# Substitutions in a two-helix minibinder for GrpE

The starting design was a 67-residue minibinder, two helices joined by a loop, set against a largely helical surface of the nucleotide exchange factor GrpE. All structures and binding effects described here were computed, and none was measured.

Target sequence: MSQSLSDDWPRTAEKFAESITRIEADVASLKSDMDQIIQSLVVSLKRDRSFDELQEQLRRSERVAQAWKDAPLLTGIHDAVVMLRQTDGADKHLVAHLENLIYEAGVEEYGAVDDTVDPEEVSVTEVTGSGPNLTVSACKRPGLRIGGLPLRKPIVEVTRSERTNQ

Starting binder: SEEEEEKELKKELKEVKKQAKKIIAKLKEYIEDGDFDEEEAIKLAKKLIELYVKQIQLQAKLEMINQ

Backbone model:
């Protein structure tokens, strides 16, 4: 009985922190080896058409990893922004100030009406139409992203289409 | 569930690291020999970058689950 309940909350939190630390160490080791290889092949890689695109994707991903430590604070600020926007008589200056704090952290809202979106990057409450392209038709709550990766998904309604709209 | 999603993400992360280590070993061998197929080395280096990007994305998803 007690052995099946050995997952105490304090030990679970400690095990989680240790797992995150181990993952960060593994990422750093892989990066070091990768950077050495890239430097050894830099002349050949710079001639490759897709290399610049991969380098940009890598840089964006690394910025997201660096900023994730602040994500709980940023989503908390964003909760306040969303609540204040829905409150009659809310101080517009306060709302703008909180929005600016999010912006200065390098984080942007997304999921606005008319945005083209990927299904994996949004939470959809209603779908209309058919086809492969998704466009936001209503935004119930905006999302947050940094460096192109979601910090929180927007809650949206979408319209599907067969062709990209103009 | 979050537990099943976390388990699947950790499994994917382990596979990504395994593939990346194999590619690193191969590329280091090519660089040490100095006589290597340049086209294959470029292909492997690009795959290595893609795997590293995937590792970062998987780590970010794991951190999102634990918030």
């Amino acid at each position: 009985m007690s052995q099946s309940l050995s997952d105490d909350w304090p030990r679970t939190a400690e095990k989680f922190a240790e797992s995150i630390t181990r993952i960060e160490a593994d990422v750093a080791s892989l990066k070091s080896d990768m950077d050495q290889i890239i430097q050894s092949l830099v002349v050949s890689l710079k001639r490759d058409r897709s290399f610049d695109e991969l380098q940009e994707q890598l840089r964006r991903s690394e910025r997201v990893a660096q900023a994730w430590k602040d994500a709980p604070l940023l989503t908390g600020i964003h909760d306040a922004v969303v609540m204040l926007r829905q409150t009659d008589g809310a101080d517009k200056h306060l709302v703008a100030h909180l929005e600016n704090l999010i912006y200065e952290a390098g984080v942007e809202e997304y999921g606005a009406v008319d945005d083209t979106v990927d299904p994996e990057e949004v939470s959809v409450t209603e779908v209309t139409g058919s086809g492969p392209n998704l466009t936001v038709s209503a935004c119930k709550r905006p999302g947050l992203r940094i460096g192109g990766l979601p910090l929180r998904k927007p809650i949206v309604e979408v319209t599907r289409s067969e062709r990209t709209n103009q | 569930s979050e537990e099943e999603e976390e388990k699947e993400l950790k499994k994917e992360l382990k596979e990504v690291k395994k593939q990346a280590k194999k590619i690193i070993a191969k590329l280091k061998e090519y660089i040490e020999d100095g006589d290597f197929d340049e086209e294959e080395a470029i292909k492997l280096a690009k795959k290595l970058i893609e795997l590293y990007v995937k590792q970062i994305q998987l780590q970010a998803k794991l951190e999102m689950i634990n918030q």

On the binder's first helix, Ile24, Leu27 and Ile31 gathered around target Ile37, while Lys17 and Lys28 formed salt bridges with target Asp26 and Asp33. The second helix ran from Glu38, beside target Ser44 and Arg47, through Tyr52, against target Leu30, Lys31 and Met34, to Ala60 and Met64 at target Trp68. Each mutant was built on the best design so far, called the baseline, and compared with it.

## The second helix and its flanks

The model suggested that Ile31Val, Glu38Tyr and Ala45Arg together left affinity lower than before. The mutant had no reliable placement on the target. In the baseline, Ile31 had touched target Ile37, Ser40 and Leu41, Glu38 had bonded to target Ser44 and Arg47, and Ala45 had no steady partner. Shortened packing, a lost salt bridge and added bulk were all possible causes.

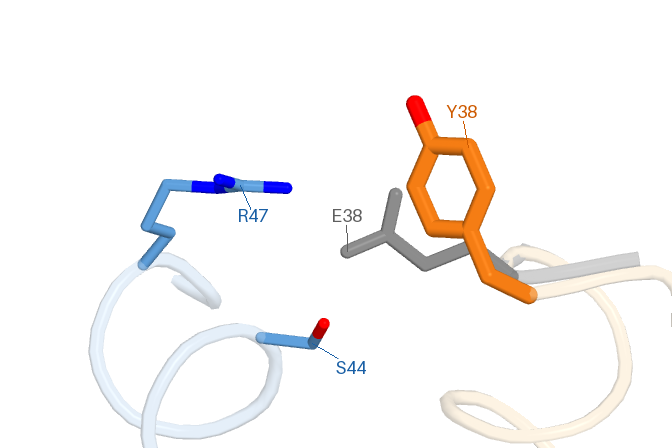
Glu38Tyr laid onto the earlier pose near target Ser44 and Arg47, with the old side chain gray, the new one orange and target residues blue. Here and below, any dashes link polar atoms that lie close in one sampled model; the text follows the consensus of the predictions, so the two can differ.

Incorporating Tyr52Leu and Glu63Asp was predicted to reduce affinity, and the docking became uncertain. Tyr52 had lain against target Leu30, Lys31 and Met34 and hydrogen-bonded to target Glu62. Leucine offered neither ring nor hydroxyl, while Asp63 retained the negative charge that had sat near target Glu24. The two effects could not be separated.

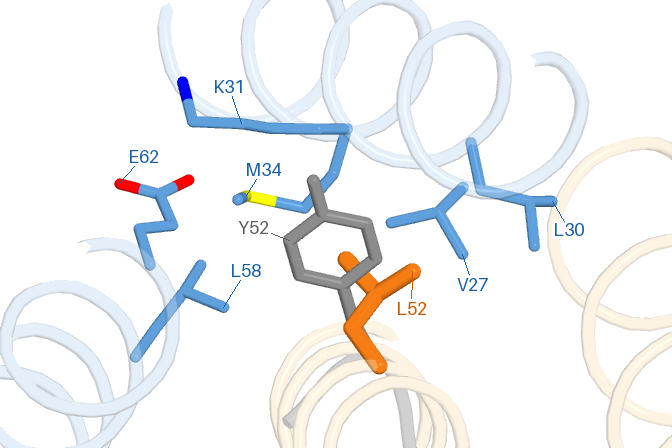
Tyr52Leu with target Leu30, Lys31, Met34 and Glu62.

The modeled complex suggested that Ile49Leu with Asn66Asp loosened binding relative to the baseline. Ile49 had rested on target Leu54, and Asn66 on target Phe16. No dependable pose emerged to show whether the altered branching or the new charge beside an aromatic ring was responsible.

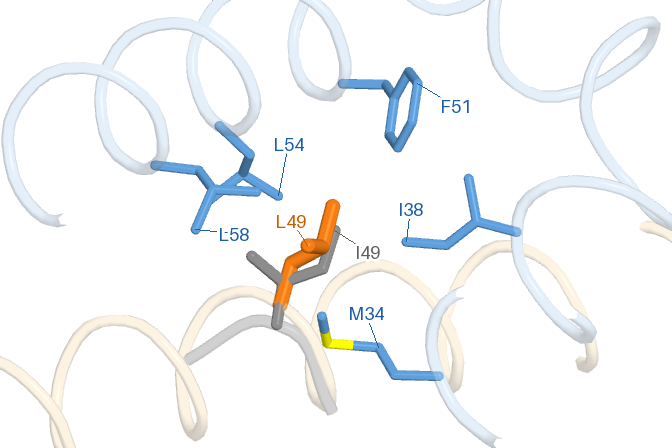
Ile49Leu with target Met34, Ile38, Leu54 and Leu58.

When the binder was modified through Gln67Leu, its predicted affinity held about steady. The terminal glutamine had no consistent partner, whereas leucine reached target Trp68. A hydrophobic contact at a possibly mobile chain end seemed to be worth little, and the starting design remained the baseline.

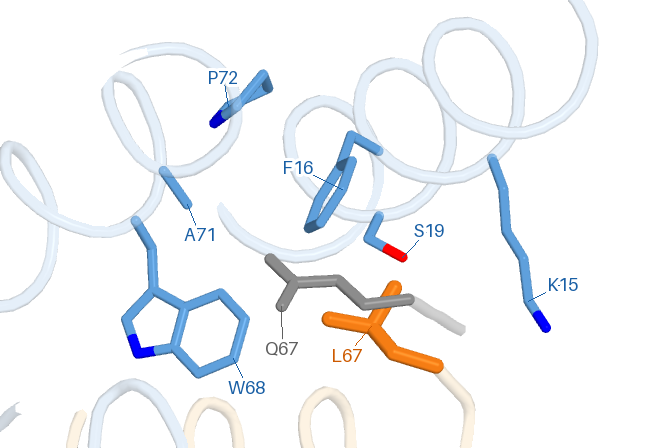
Gln67Leu with target Phe16, Trp68 and Pro72.

## The first helix and Tyr52

The model suggested that Lys10Ile and Ile24Thr left affinity far higher than before. Position 10 had no steady target contact in either form, and Thr24 met target Asp33 and Ile37 just as isoleucine had. Elsewhere, binder Lys17, Leu48 and Ile49 gained packing against target Asp26, Leu30 and Met34, respectively. A small polar residue may have suited the neighborhood of Asp33 and let the helices settle, but neither substitution was tested alone. Both entered the baseline.

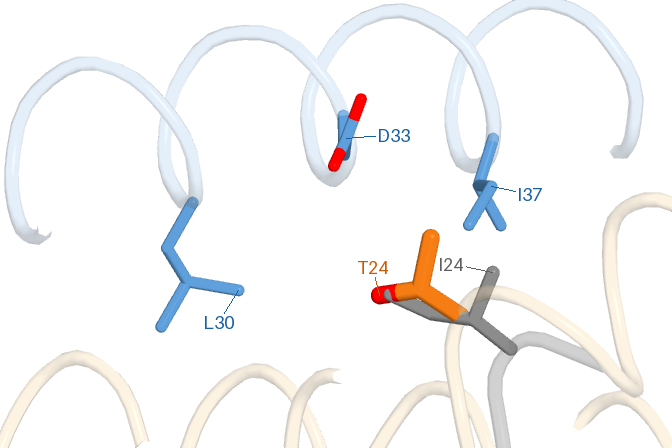
Ile24Thr with target Leu30, Asp33 and Ile37.

Incorporating Tyr52Glu was predicted to reduce affinity sharply, and the model could no longer place the binder with confidence. The tyrosine had covered target Leu30, Lys31 and Met34. Glutamate probably served this largely nonpolar patch poorly, offering less surface and a charge that is costly to bury.

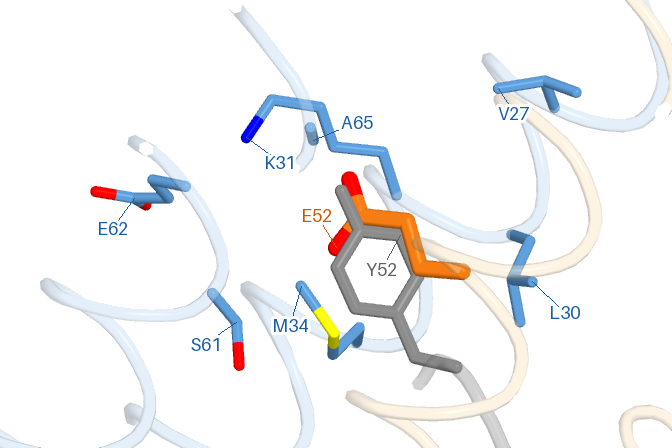
Tyr52Glu with target Leu30, Lys31, Met34 and Glu62.

In the modeled complex, Glu5Arg loosened binding. Neither side chain touched the target consistently. Binder Leu13 and Leu48 lost their hold on target Ile23 and Leu30, although binder Glu63 also moved away from the like charge of target Glu24. Local contacts did not explain the result, and the substitution was dropped.

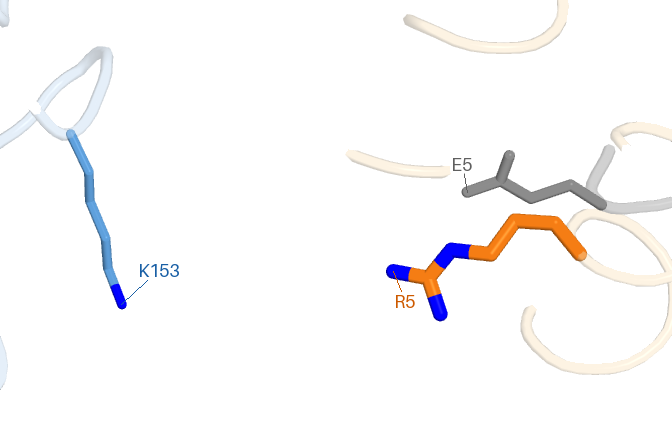
Glu5Arg with target Lys153.

With Leu27Phe, predicted affinity fell steeply. The ring kept leucine's contact with target Ile37 and added target Leu41, but binder Lys28 lost its salt bridge to target Asp33, and binder Ile31 came off target Ile37 and Ser40. The larger side chain appeared to gain its contact by displacing its neighbors.

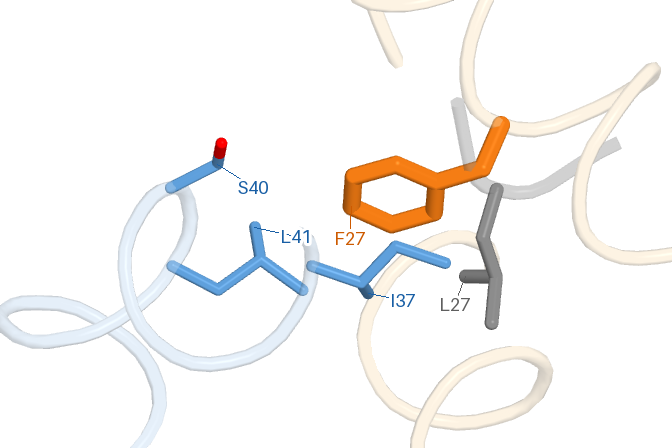
Leu27Phe with target Ile37, Ser40 and Leu41.

## The Trp68 patch and the surfaces around the loop

The model suggested that Ala60Phe left affinity lower than the baseline's. Alanine had touched only target Trp68, while phenylalanine also reached target Phe16, Ile20, Ile23 and Leu149. The pose shifted, bringing new contacts along the second helix but pulling binder Leu13 off target Ile23 and breaking the salt bridge from binder Lys17 to target Asp26. Accommodating the ring seemingly cost more than it returned.

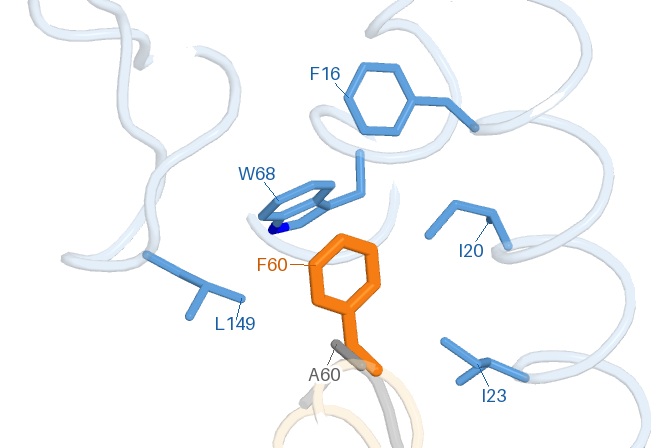
Ala60Phe with target Phe16, Ile20, Ile23, Trp68 and Leu149, with the old binder laid onto the new pose.

Incorporating Glu38Leu, Tyr52Ile and Glu63Tyr was expected to reduce affinity greatly. No trustworthy complex resulted. The substitutions removed Glu38's hydrogen bond to target Ser44, Tyr52's ring from target Leu30, Lys31 and Met34, and Glu63's charge from beside target Glu24. The result fitted a preference for tyrosine at 52 without isolating it.

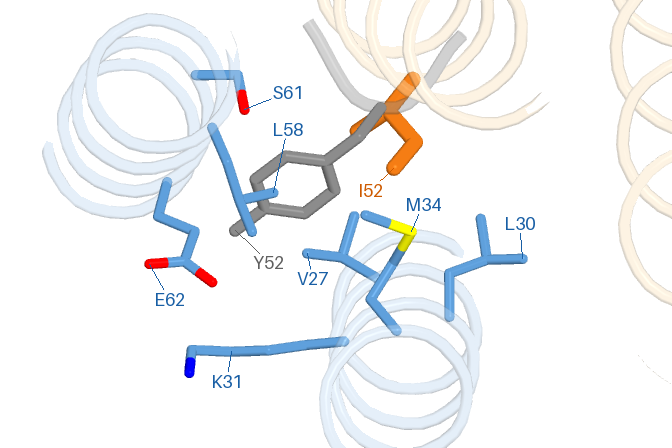
Tyr52Ile with target Leu30, Lys31 and Met34.

The modeled complex indicated that Glu38Ala loosened binding. The hydrogen bond to target Ser44 disappeared, while Ala38 and binder Phe36 both came to rest on target Leu45. The new packing apparently did not make up for the polar side chain, and Glu38 stayed.

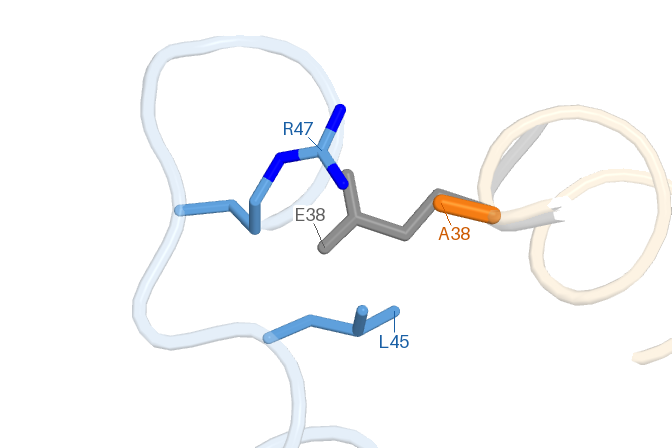
Glu38Ala with target Leu45 and Arg47, with the old binder laid onto the new pose.

Once the binder was modified through Lys28Tyr, its predicted affinity rose. Lysine had formed a salt bridge with target Asp33. Tyrosine instead hydrogen-bonded to target Asp33 and Gln36 and lay against Asp33 and Ile37. A ring tipped with a hydroxyl probably suited this boundary between polar and nonpolar surface, and the mutant became the baseline.

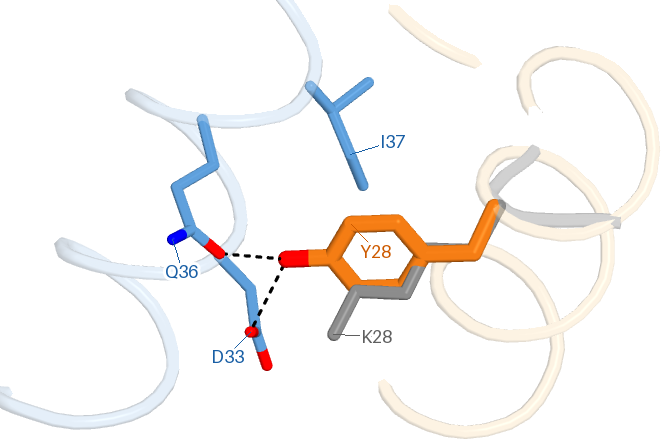
Lys28Tyr with target Asp33, Gln36 and Ile37, with the old binder laid onto the new pose.

## The N-terminus and the length of the second helix

The model suggested that Glu2Arg, Tyr52Glu and Asn66His left affinity far lower than before, with the binder's position unresolved. Glu2 had no steady partner, Asn66 had touched target Phe16, and Tyr52 had spanned target Leu30, Lys31, Met34 and Ala65. Tyr52Glu was the likeliest cause, having produced a similar predicted loss alone.

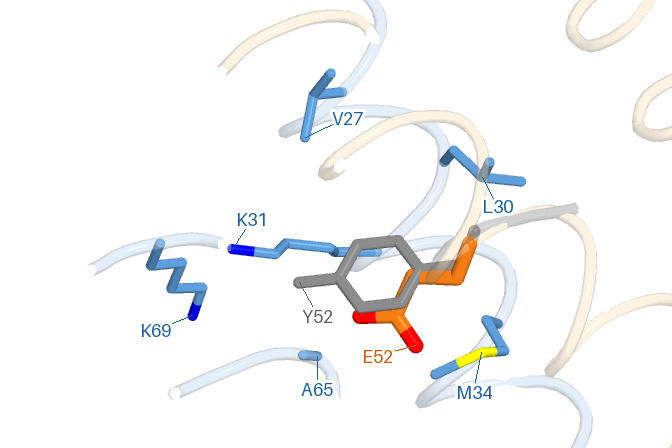
Tyr52Glu with target Leu30, Lys31, Met34 and Ala65.

Incorporating Glu2Arg, Gln57Ala and Gln59Leu was predicted to boost affinity. Position 2 still had no steady contact. Ala57 kept target Trp68 but gave up glutamine's contact with target Leu149 and its hydrogen bond to the backbone of target Pro150. Leu59 retained target Ile23 and extended to Glu24, while binder Ile42 lost target Leu45. Leucine's nonpolar surface and the helix-forming tendency of alanine and leucine may have helped, though no single substitution could be credited. All three were carried forward.

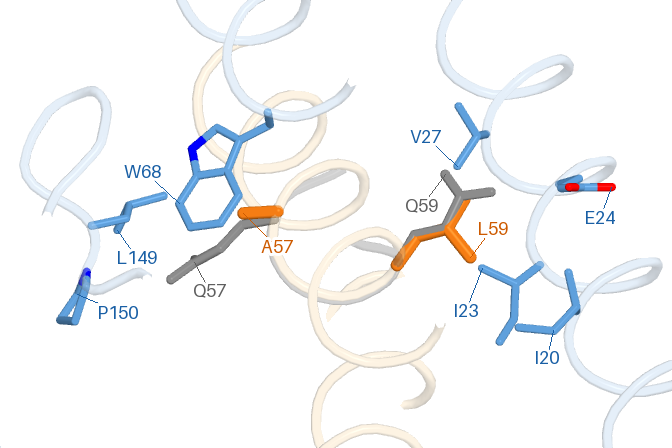
Gln59Leu and Gln57Ala with target Ile23, Glu24, Trp68, Leu149 and Pro150.

According to the modeled complex, Leu27Lys, Ile42Phe and Lys46Leu loosened binding severely. No convincing arrangement was found. Leu27 had leaned on target Ile37, Ile42 on target Ser50 and Phe51, and Lys46 had paired with target Glu53 and touched Gln57. The mutant put a charge in a hydrophobic site, enlarged a packed residue and removed a salt bridge, any of which could have contributed.

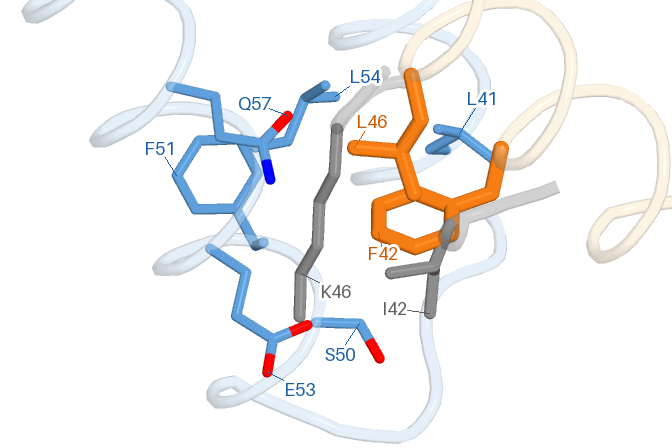
Ile42Phe and Lys46Leu with target Ser50, Phe51, Glu53 and Gln57.

With Lys61Leu and Asn66His, predicted affinity stayed roughly level. Leu61 preserved lysine's packing on target Trp68 and Leu151 but lost its hydrogen bond to the backbone of target Pro150, and His66 met target Phe16 as asparagine had. Binder Ile42 replaced Phe36 against target Leu45, and binder Ile49 left target Gln57. These exchanges appeared to balance, and the baseline was kept.

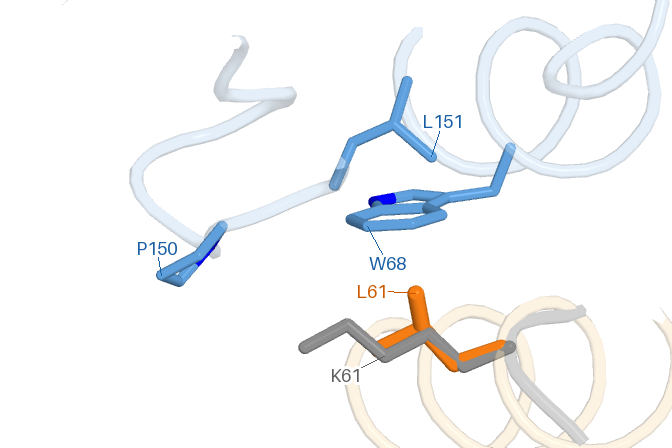
Lys61Leu with target Trp68, Pro150 and Leu151.

The model suggested that Tyr52Glu with Glu63Lys left affinity lower than before. In a shifted pose, Glu52 touched target Leu30, Lys31 and Met34, with Leu58 replacing Ala65. Lys63 turned the like-charge pairing with target Glu24 into a salt bridge and reached target Ile20 and Trp68. Binder Glu38 regained target Ser44, but binder Thr24 lost target Ile37. Lys63 may have softened the cost of Glu52, though it was never tested alone and the baseline had changed since the earlier Tyr52Glu mutants. Neither substitution was kept.

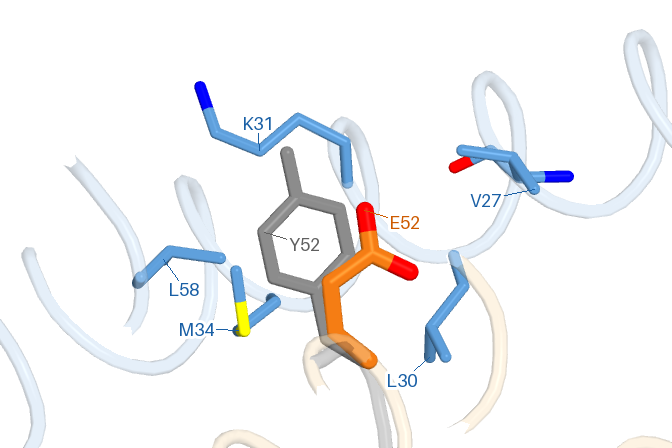
Tyr52Glu with target Leu30, Lys31, Met34 and Leu58, with the old binder laid onto the new pose.

## The interface as a whole

The best design carried Glu2Arg, Lys10Ile, Ile24Thr, Lys28Tyr, Gln57Ala and Gln59Leu. It was predicted to bind far better than the starting design, through a confidently modeled interface.

Final binder: SREEEEKELIKELKEVKKQAKKITAKLYEYIEDGDFDEEEAIKLAKKLIELYVKQIALLAKLEMINQ

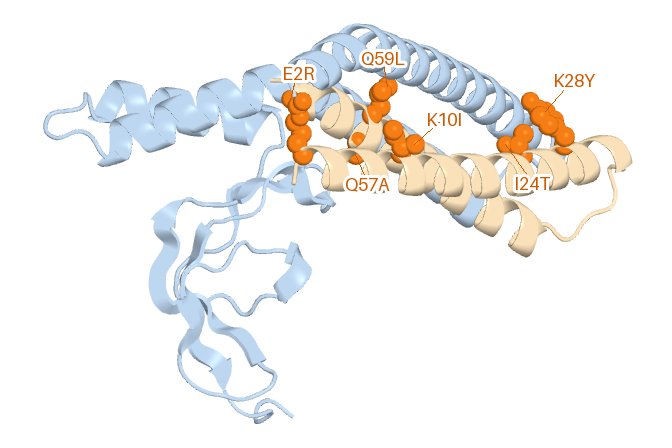
The whole final complex, with the target pale blue, the binder pale orange and the side chains that differ from the start as orange spheres.

The predictions favored tyrosine at binder position 52, over target Leu30, Lys31 and Met34, with hydrophobic Leu48 and Ile49 alongside. Every mutant that replaced it fared worse, although only glutamate was tested alone. Around target Ile37, they favored aliphatic residues at binder positions 27 and 31 and a tyrosine at 28 that could both pack and hydrogen-bond. Near target Trp68, binder position 60 did better small. Thr24, Ala57 and Leu59 were supported only as parts of combinations.

At the polar edges, the models preferred glutamate to alanine at binder position 38, and the best design retained salt bridges from binder Lys17 and Lys46 to target Asp26 and Glu53. Whether a positive residue at 63 would help opposite target Glu24 remained open. The predictions argued against a negative charge at 52 and against phenylalanine at 27 or 60, where added contacts came at the expense of existing ones.